Nanobody substitutions against a DUF4810 domain-containing protein

The target is a DUF4810 domain-containing protein from Gammaproteobacteria: MKRITLIALAISTLSGCVNVSESGYYWGDYSHSYYSYLQEPSKENISEHYEVLMSIVETSDIEKLKVPAGIYAELGYMHSKKGEYDAAIAFYNKEIELYPESTVLIGTLIKQLKEQTPTNQVTETNEQQS

The starting nanobody, numbered sequentially along its chain, is: EVQLVESGGGLVQPGGSLRLSCAASGVIIYTYDIGWFRQAPGKGREFVATHDSGIVDDRTNYADSVKGRFTISRDNAGNSVYLQMNSLRAEDTAVYYCLFTRTSRYYPGLTRDYWGQGTQVTVSS

The two are predicted to dock like this:
């Protein structure tokens, strides 16, 4: 099946259609997807929760809202579970940048990932190309 | 800001090989579906290969014309995407473009597409 990707911009979506908490955060379906993910971490529930987390990031960017604390950290964790350590670290760094009070905790997670991947200390070489 | 830079094109004889690279900056490439497309002179841009990133599973797809000859991959560092092209034929001559694409699940029709500038591949005896 050929995928034809078009750039589609929904210009009128900014008129306040998004549900925002009293503290000014967009959470979308977070409560439902998180509960389902914890109760049964099936492939479907993992994928659903990931897409909810990504939607929080994407919607917050469009609506010029701050991403809630913990969202980037959860994204980092999910990528680390897949073994995508560079993505995990990139998301963890976004959490620290946005919430510096998390630096010690998140920094520990980053250190643990770097200790698990000694072959990834090589800077953009062809040694690991597939 | 997101930038994609293709490289690795050139002139090669039929039956030869090339490895195209697409270096990304300003993006976490693991959150995108990744593709290679090509455009021959006088033709529209056509699909070559994709790597669909899923948080659980990845999938690759190829155009029928390149199956078994081309392989899409990405490096362990997550900064670059590759297209290994083997057994090249004259009809593979084109400008090759990488694409990073993500469609929002909760804003249907909101798609973020980033295209590279293209790299020329010429297969000629």
């Amino acid at each position: 099946m050929k995928r034809i990707t078009l750039i589609a911009l929904a210009i009128s979506t900014l008129s306040g259609c998004v549900n925002v908490s009293e503290s000014g955060y967009y959470w979308g379906d977070y409560s439902h997807s998180y509960y389902s993910y914890l109760q049964e971490p099936s492939k479907e529930n993992i994928s659903e929760h990931y897409e909810v987390l990504m939607s929080i990031v994407e919607t917050s960017d469009i609506e010029k809202l701050k991403v809630p604390a913990g969202i980037y950290a959860e994204l980092g964790y999910m990528h680390s579970k897949k073994g995508e350590y560079d993505a995990a670290i990139a998301f963890y760094n976004k959490e620290i940048e946005l919430y510096p009070e998390s630096t010690v905790l998140i920094g520990t997670l980053i250190k643990q990932l770097k200790e698990q991947t000694p072959t990834n200390q090589v800077t953009e070489t062809n040694e690991q190309q597939s | 800001e997101v930038q994609l830079v293709e490289s690795g094109g050139g002139l090669v004889q039929p039956g030869g090989s090339l490895r195209l690279s697409c270096a990304a900056s300003g993006v976490i490439i693991y959150t995108y579906d990744i593709g290679w497309f090509r455009q021959a002179p006088g033709k529209g841009r056509e699909f070559v290969a994709t790597h669909d990133s899923g948080i659980v599973d990845d999938r690759t797809n190829y155009a029928d014309s390149v199956k078994g000859r081309f392989t899409i991959s990405r490096d362990n560092a997550g900064n670059s995407v590759y297209l290994q092209m083997n057994s090249l034929r004259a009809e593979d001559t084109a400008v090759y473009y990488c694409l990073f694409t993500r469609t929002s699940r909760y804003y249907p029709g909101l798609t973020r597409d980033y295209w590279g500038q293209g790299t020329q591949v010429t297969v000629s005896s």

All structures and binding changes here are computational predictions, not measurements.

In trial 1, with Tyr30→Ile + Thr31→Ile, the binder's predicted association with the target deteriorates sharply. Originally, these CDR1 residues rest against the target, Tyr30 on Glu84 and Ala87, and Thr31 on Met54 and Phe91. The variant cannot be placed reliably, so there are no new contacts to explain the loss. The starting design remains the baseline.

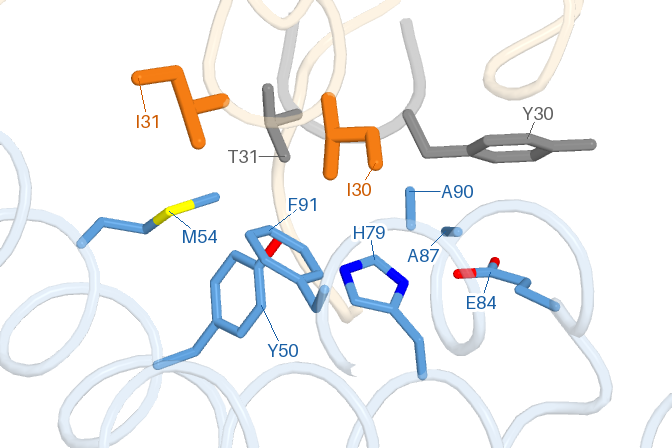
Tyr30→Ile + Thr31→Ile near target Met54, Glu84, Ala87 and Phe91, with old side chains gray, new ones orange and target residues blue. Only one of the repeated predictions is pictured each time, with dashes for its possible hydrogen bonds; the text goes by what most predictions agree on, which may be fewer bonds.

Trial 2 evaluates Tyr30→Gly + Asp52→Glu, and the result is a tighter predicted binder than the baseline. Gly30 gives up the tyrosine's packing and only grazes target Tyr50, His79 and Glu84, while CDR2 position 52 has no stable contact in either form. The binder shifts, and its Ile28 reaches target Lys94. Removing the ring may allow a better fit, though neither substitution is tested alone. Both are carried forward.

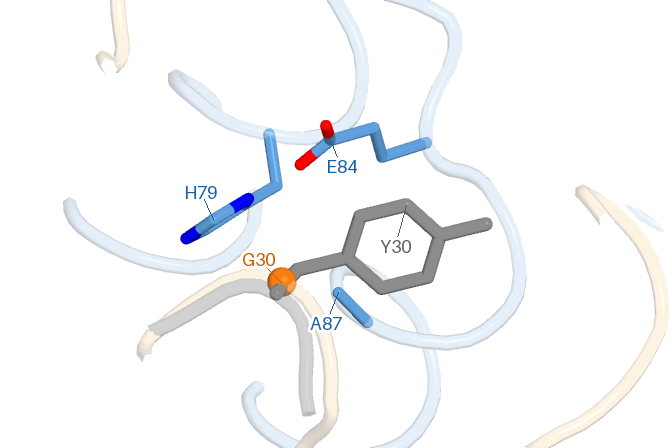
Tyr30→Gly near target His79, Glu84 and Ala87.

In the presence of Val56→Trp + Asp58→Met, in trial 3, modelled binding appears greatly diminished. In the baseline's CDR2, Val56 lies against target Lys43 and Ile46, and Asp58 forms a salt bridge with target Lys82. No dependable pose emerges for the variant. Crowding by tryptophan, loss of the charge pair or both could be responsible, and the baseline stands.

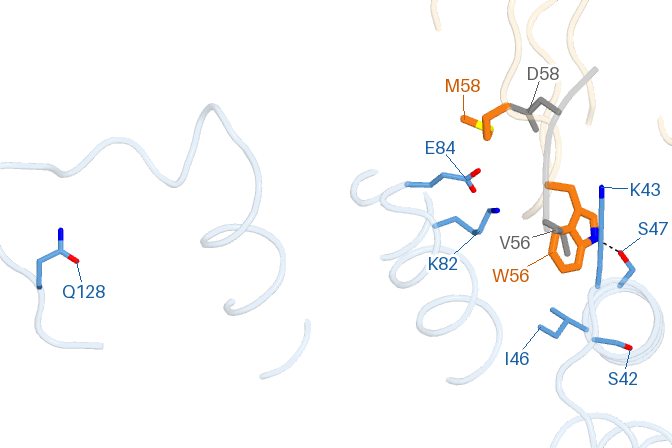
Val56→Trp + Asp58→Met near target Lys43, Ile46, Lys82 and Glu84.

In trial 4, the Gly54→Ser variant's predicted affinity is higher than the baseline's. This CDR2 position makes a backbone hydrogen bond to target Lys82 both before and after, so the contacts do not explain the gain. Serine is less flexible than glycine and may steady the loop. Ser54 joins the baseline.

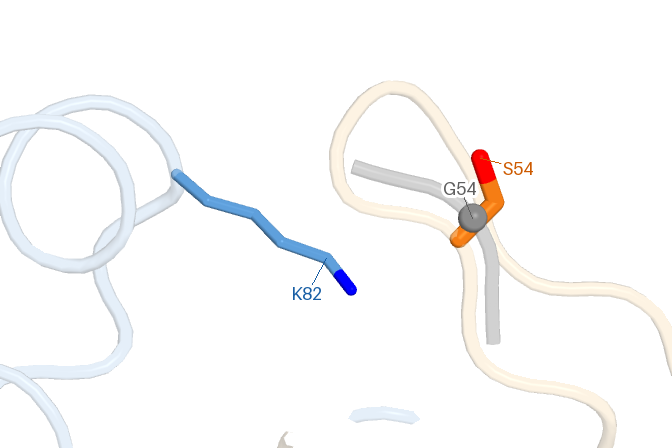
Gly54→Ser beside target Lys82.

Trial 5, Gly30→Ser + Arg102→Phe, is predicted to give a much worse binder. Arg102 in CDR3 forms salt bridges with target Glu51 and Glu58. Phenylalanine lies against target Met54, Ser55 and Glu58 but cannot pair with their acidic surroundings, and binder Ser30 makes only glancing contacts. The pose moves and gains contacts, including a hydrogen bond from binder Tyr32 to target Glu58, but binder Ser104 loses its bond to that glutamate and framework Arg74 loses its salt bridge to target Glu84. Lost charge pairing is a plausible cause. Neither substitution is kept.

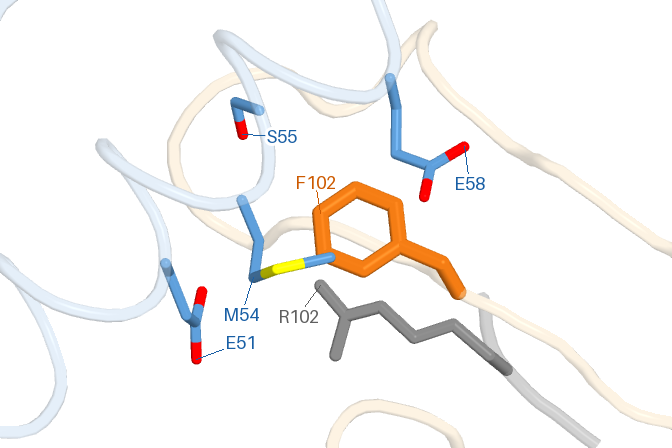
Arg102→Phe among target Glu51, Met54, Ser55 and Glu58.

With Ser104→His + Tyr106→Met, in trial 6, the computed association weakens. In CDR3, His104 trades serine's hydrogen bond to target Glu58 for bonds to the backbone of target Glu58 and Thr59, with added packing. Met106, however, keeps only faint contacts, whereas tyrosine bonds to target Glu48 and covers Glu51, Val52 and Ser55. Binder Tyr107 also leaves target Thr59. The lost aromatic contacts seem to outweigh anything histidine adds, and the baseline is unchanged.

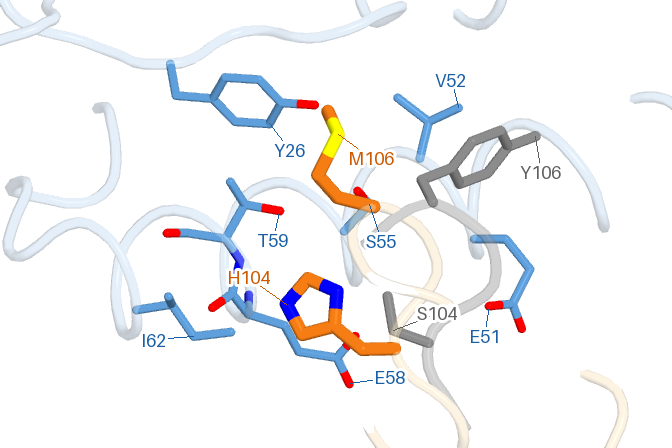
Ser104→His + Tyr106→Met near target Glu51, Val52, Ser55, Glu58 and Thr59.

Trial 7 tests Ile28→Tyr + Tyr107→Asn, and the variant is expected to bind far more loosely than the baseline. Ile28 in CDR1 sits on target Ala87, Ala90 and Phe91, a nonpolar patch where tyrosine retains only Phe91. In CDR3, Asn107 hydrogen-bonds to target Thr59 but forfeits the ring's packing on target Thr59 and Ile62 and its bond to Glu63. Binder Arg74 again parts from target Glu84. Poorer packing at either site could explain the drop, and the pair is discarded.

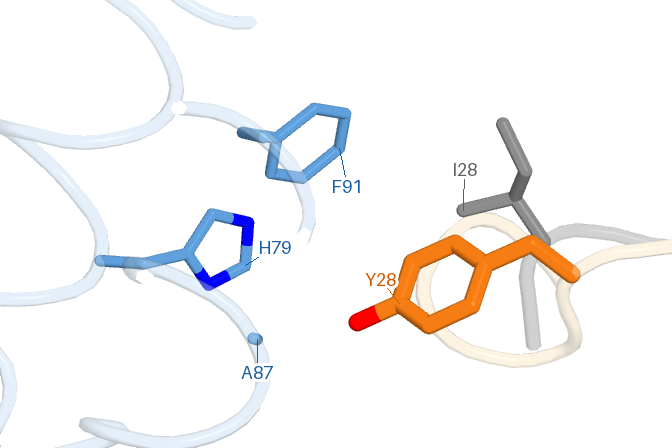
Ile28→Tyr near target His79, Ala87 and Phe91, with the old binder laid onto the new pose.

In the presence of Gly30→Asn + Ser54→Asp, in trial 8, predicted binding is enhanced. Where glycine hardly reaches the target, Asn30 hydrogen-bonds to target Glu84 and nestles against it and Ala87. Asp54 keeps the backbone bond to target Lys82 and adds a hydrogen bond to target Ser47 as the pose adjusts. Short polar side chains seem to suit both sites, although their shares cannot be separated. Both enter the baseline, alongside Glu52.

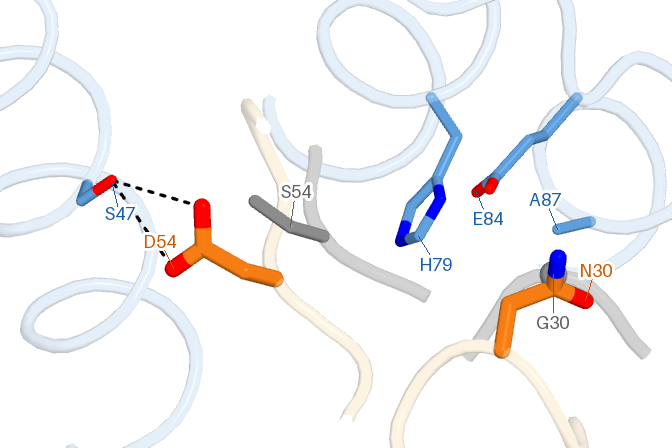
Gly30→Asn + Ser54→Asp near target Ser47, His79, Glu84 and Ala87.

In trial 9, the computed affinity of the Asp58→Val + Arg112→Pro variant is far lower than the baseline's. The substitutions remove salt bridges from binder Asp58 to target Lys82 and from CDR3 Arg112 to target Asp61, and proline may also distort the loop. The variant has no trustworthy pose against which to check these explanations, and it is set aside.

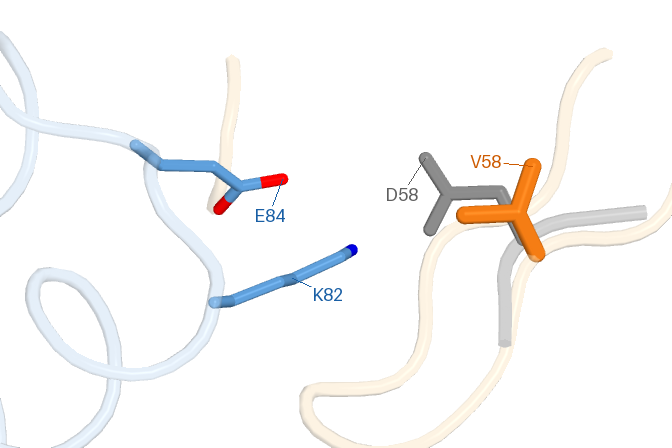
Asp58→Val near target Lys82 and Glu84, with the variant laid onto the earlier design's pose.

Trial 10, Thr50→Ile + Thr101→Asn, is predicted to be roughly neutral. Thr50 in CDR2 leans on target Ile4, which Thr101 in CDR3 only brushes, and neither replacement holds a steady contact. This suggests that touching this target loop contributes little. The baseline keeps both threonines.

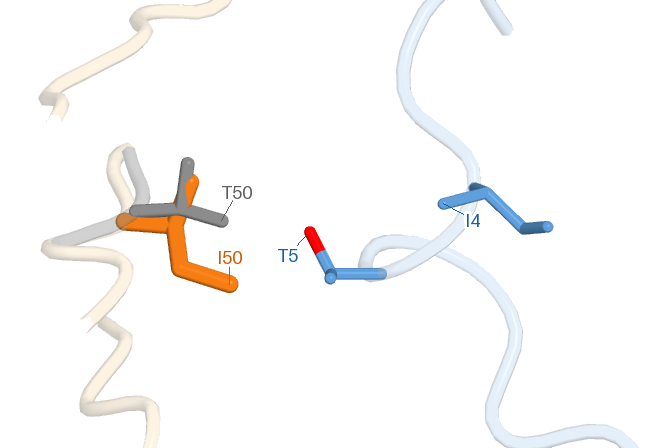
Thr50→Ile near target Ile4 and Thr5.

With Asn30→Tyr + Arg105→Tyr, in trial 11, the modelled association deteriorates markedly. Tyr30 still meets target Glu84 and Ala87 but lacks asparagine's hydrogen bond. In CDR3, Tyr105 keeps arginine's contact with target Glu51 and adds Val52, while removing a positive charge beside an acidic helix. A poor fit for tyrosine at binder position 30 would agree with trial 2, but either substitution may contribute. Neither is retained.

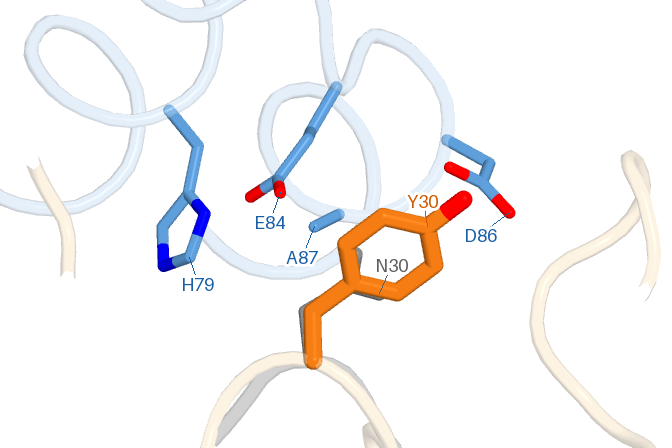
Asn30→Tyr near target His79, Glu84, Asp86 and Ala87.

Trial 12 examines Asp57→Asn + Gly109→Asp, which yields a looser predicted binder than the baseline. Asp57 in CDR2 forms a salt bridge with target Lys43, which the similarly shaped but neutral asparagine scarcely touches. In CDR3, Asp109 loses glycine's faint contact with target Leu9 and Ile11. The pose shifts and CDR3 changes partners, with its Tyr106 moving from target Val52 and Ser55 to Glu48. The missing salt bridge is the simplest inference, and the baseline stays.

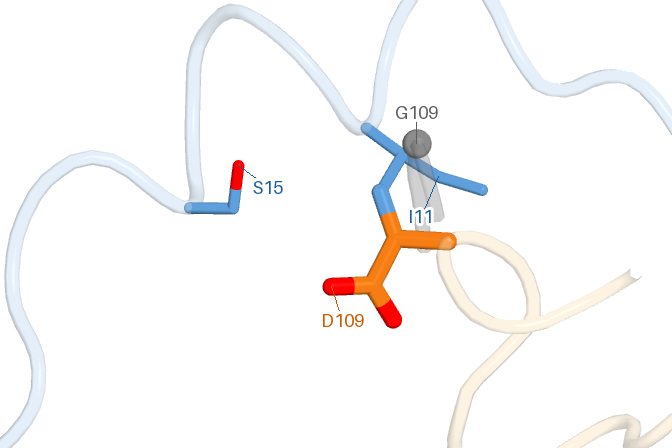
Gly109→Asp near target Ile11 and Ser15.

In the presence of Arg105→Gln + Tyr106→Ile, in trial 13, computed binding is diminished. Gln105 loses arginine's contact with target Glu51, and Ile106 merely skims the helix where tyrosine lies on target Val52 and Ser55. The binder moves, breaking the bond from its Ser104 to target Glu58. The shorter side chains may not reach the helix well enough. Both are dropped.

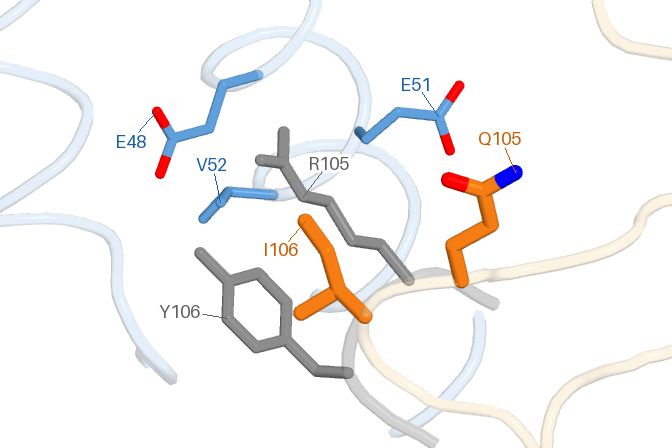
Arg105→Gln + Tyr106→Ile near target Glu48, Glu51 and Val52, with the old binder laid onto the new pose.

In trial 14, the Asp58→Leu variant's predicted affinity is far below the baseline's. Leucine only grazes target Lys82, the aspartate's salt-bridge partner. In the shifted pose, binder Ile55 gains a backbone bond to that lysine, but binder Asp54 loses target Ser47 and binder Arg74 loses target Glu84. This lone substitution isolates Asp58, whose charge seems to anchor the surrounding polar network despite the like charge of nearby target Glu84. The aspartate stays.

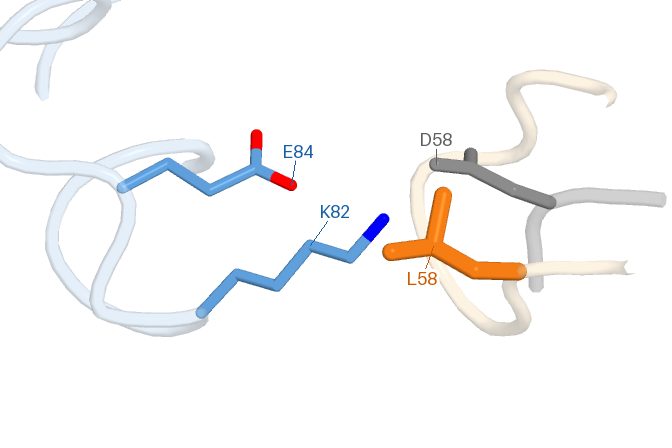
Asp58→Leu beside target Lys82 and Glu84.

Trial 15, Ser104→Tyr + Gly109→Ser, is expected to leave binding about the same. Tyr104 exchanges the hydrogen bond to target Glu58 for packing on target Glu51, Met54 and Ser55, while Ser109 makes no lasting contact. As the pose shifts, binder Arg105 and Tyr107 gain hydrogen bonds to target Glu51 and Asp29, respectively. Meanwhile, binder Arg102 loses its bridge to target Glu51, and binder Tyr106 leaves target Val52 and Ser55. Gains and losses appear to cancel, and the baseline is retained.

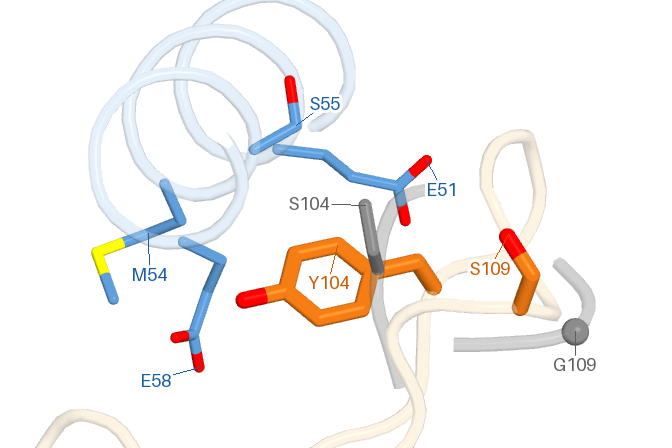
Ser104→Tyr + Gly109→Ser near target Glu51, Met54, Ser55 and Glu58, with the old binder laid onto the new pose.

With Asp58→Val + Tyr106→Trp, in trial 16, the predicted association weakens greatly. Trp106 preserves tyrosine's packing on target Val52 and Ser55 and adds Glu48, but Val58 cannot form the salt bridge to target Lys82. The links from binder Arg74 to target Glu84 and from binder Ser104 to target Glu58 also disappear. Trial 14 makes the lost aspartate the likelier cause, leaving tryptophan's effect uncertain. Neither substitution is adopted.

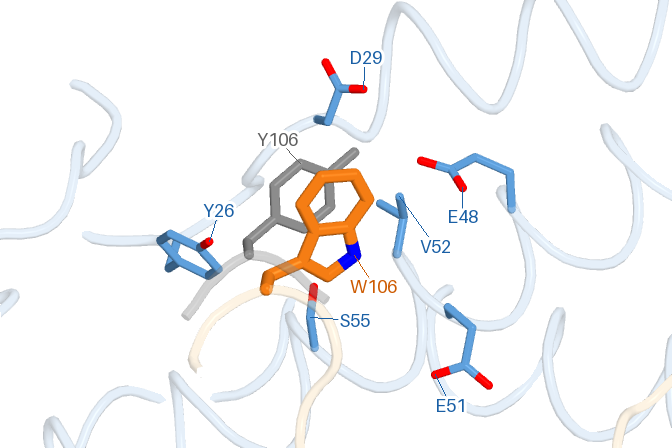
Tyr106→Trp near target Glu48, Glu51, Val52 and Ser55.

The best design is the baseline from trial 8, which differs from the start by Tyr30→Asn + Asp52→Glu + Gly54→Asp and is predicted to bind far better, with a confidently modelled interface. Its sequence is: EVQLVESGGGLVQPGGSLRLSCAASGVIINTYDIGWFRQAPGKGREFVATHESDIVDDRTNYADSVKGRFTISRDNAGNSVYLQMNSLRAEDTAVYYCLFTRTSRYYPGLTRDYWGQGTQVTVSS

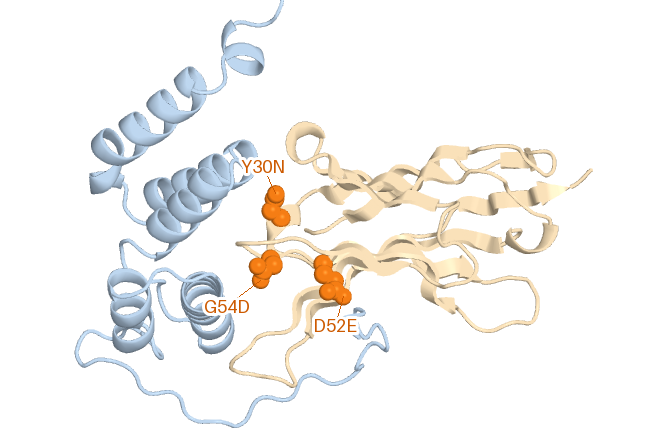
The final complex, with the target pale blue, the binder pale orange and the side chains that differ from the start as orange spheres.

The predictions favor a binder whose charges complement this target's helices. In CDR2, that means acidic Asp58 facing target Lys82, the best-supported requirement, and probably Asp57 facing target Lys43. Elsewhere it means basic residues: binder Arg102 against target Glu51 and Glu58, Arg112 against target Asp61, and Arg74 against target Glu84. Short hydrogen-bonding side chains are favored at binder positions 30 and 54, where asparagine reaches target Glu84 and aspartate reaches target Ser47.

The favored designs also keep aliphatic Ile28 on the patch around target Phe91, Ile55 and Val56 around target Ile46, and aromatic Tyr106 and Tyr107 along target Val52, Ser55 and Thr59. Most of these preferences rest on paired substitutions or on contacts alone, so they are tentative. Binder positions 50, 101, 104 and 109 appear to tolerate some change. The predictions argue against replacing salt-bridging residues with neutral ones, adding bulk at binder positions 28, 30 or 56, and trading the CDR3 tyrosines at 106 and 107 for smaller side chains.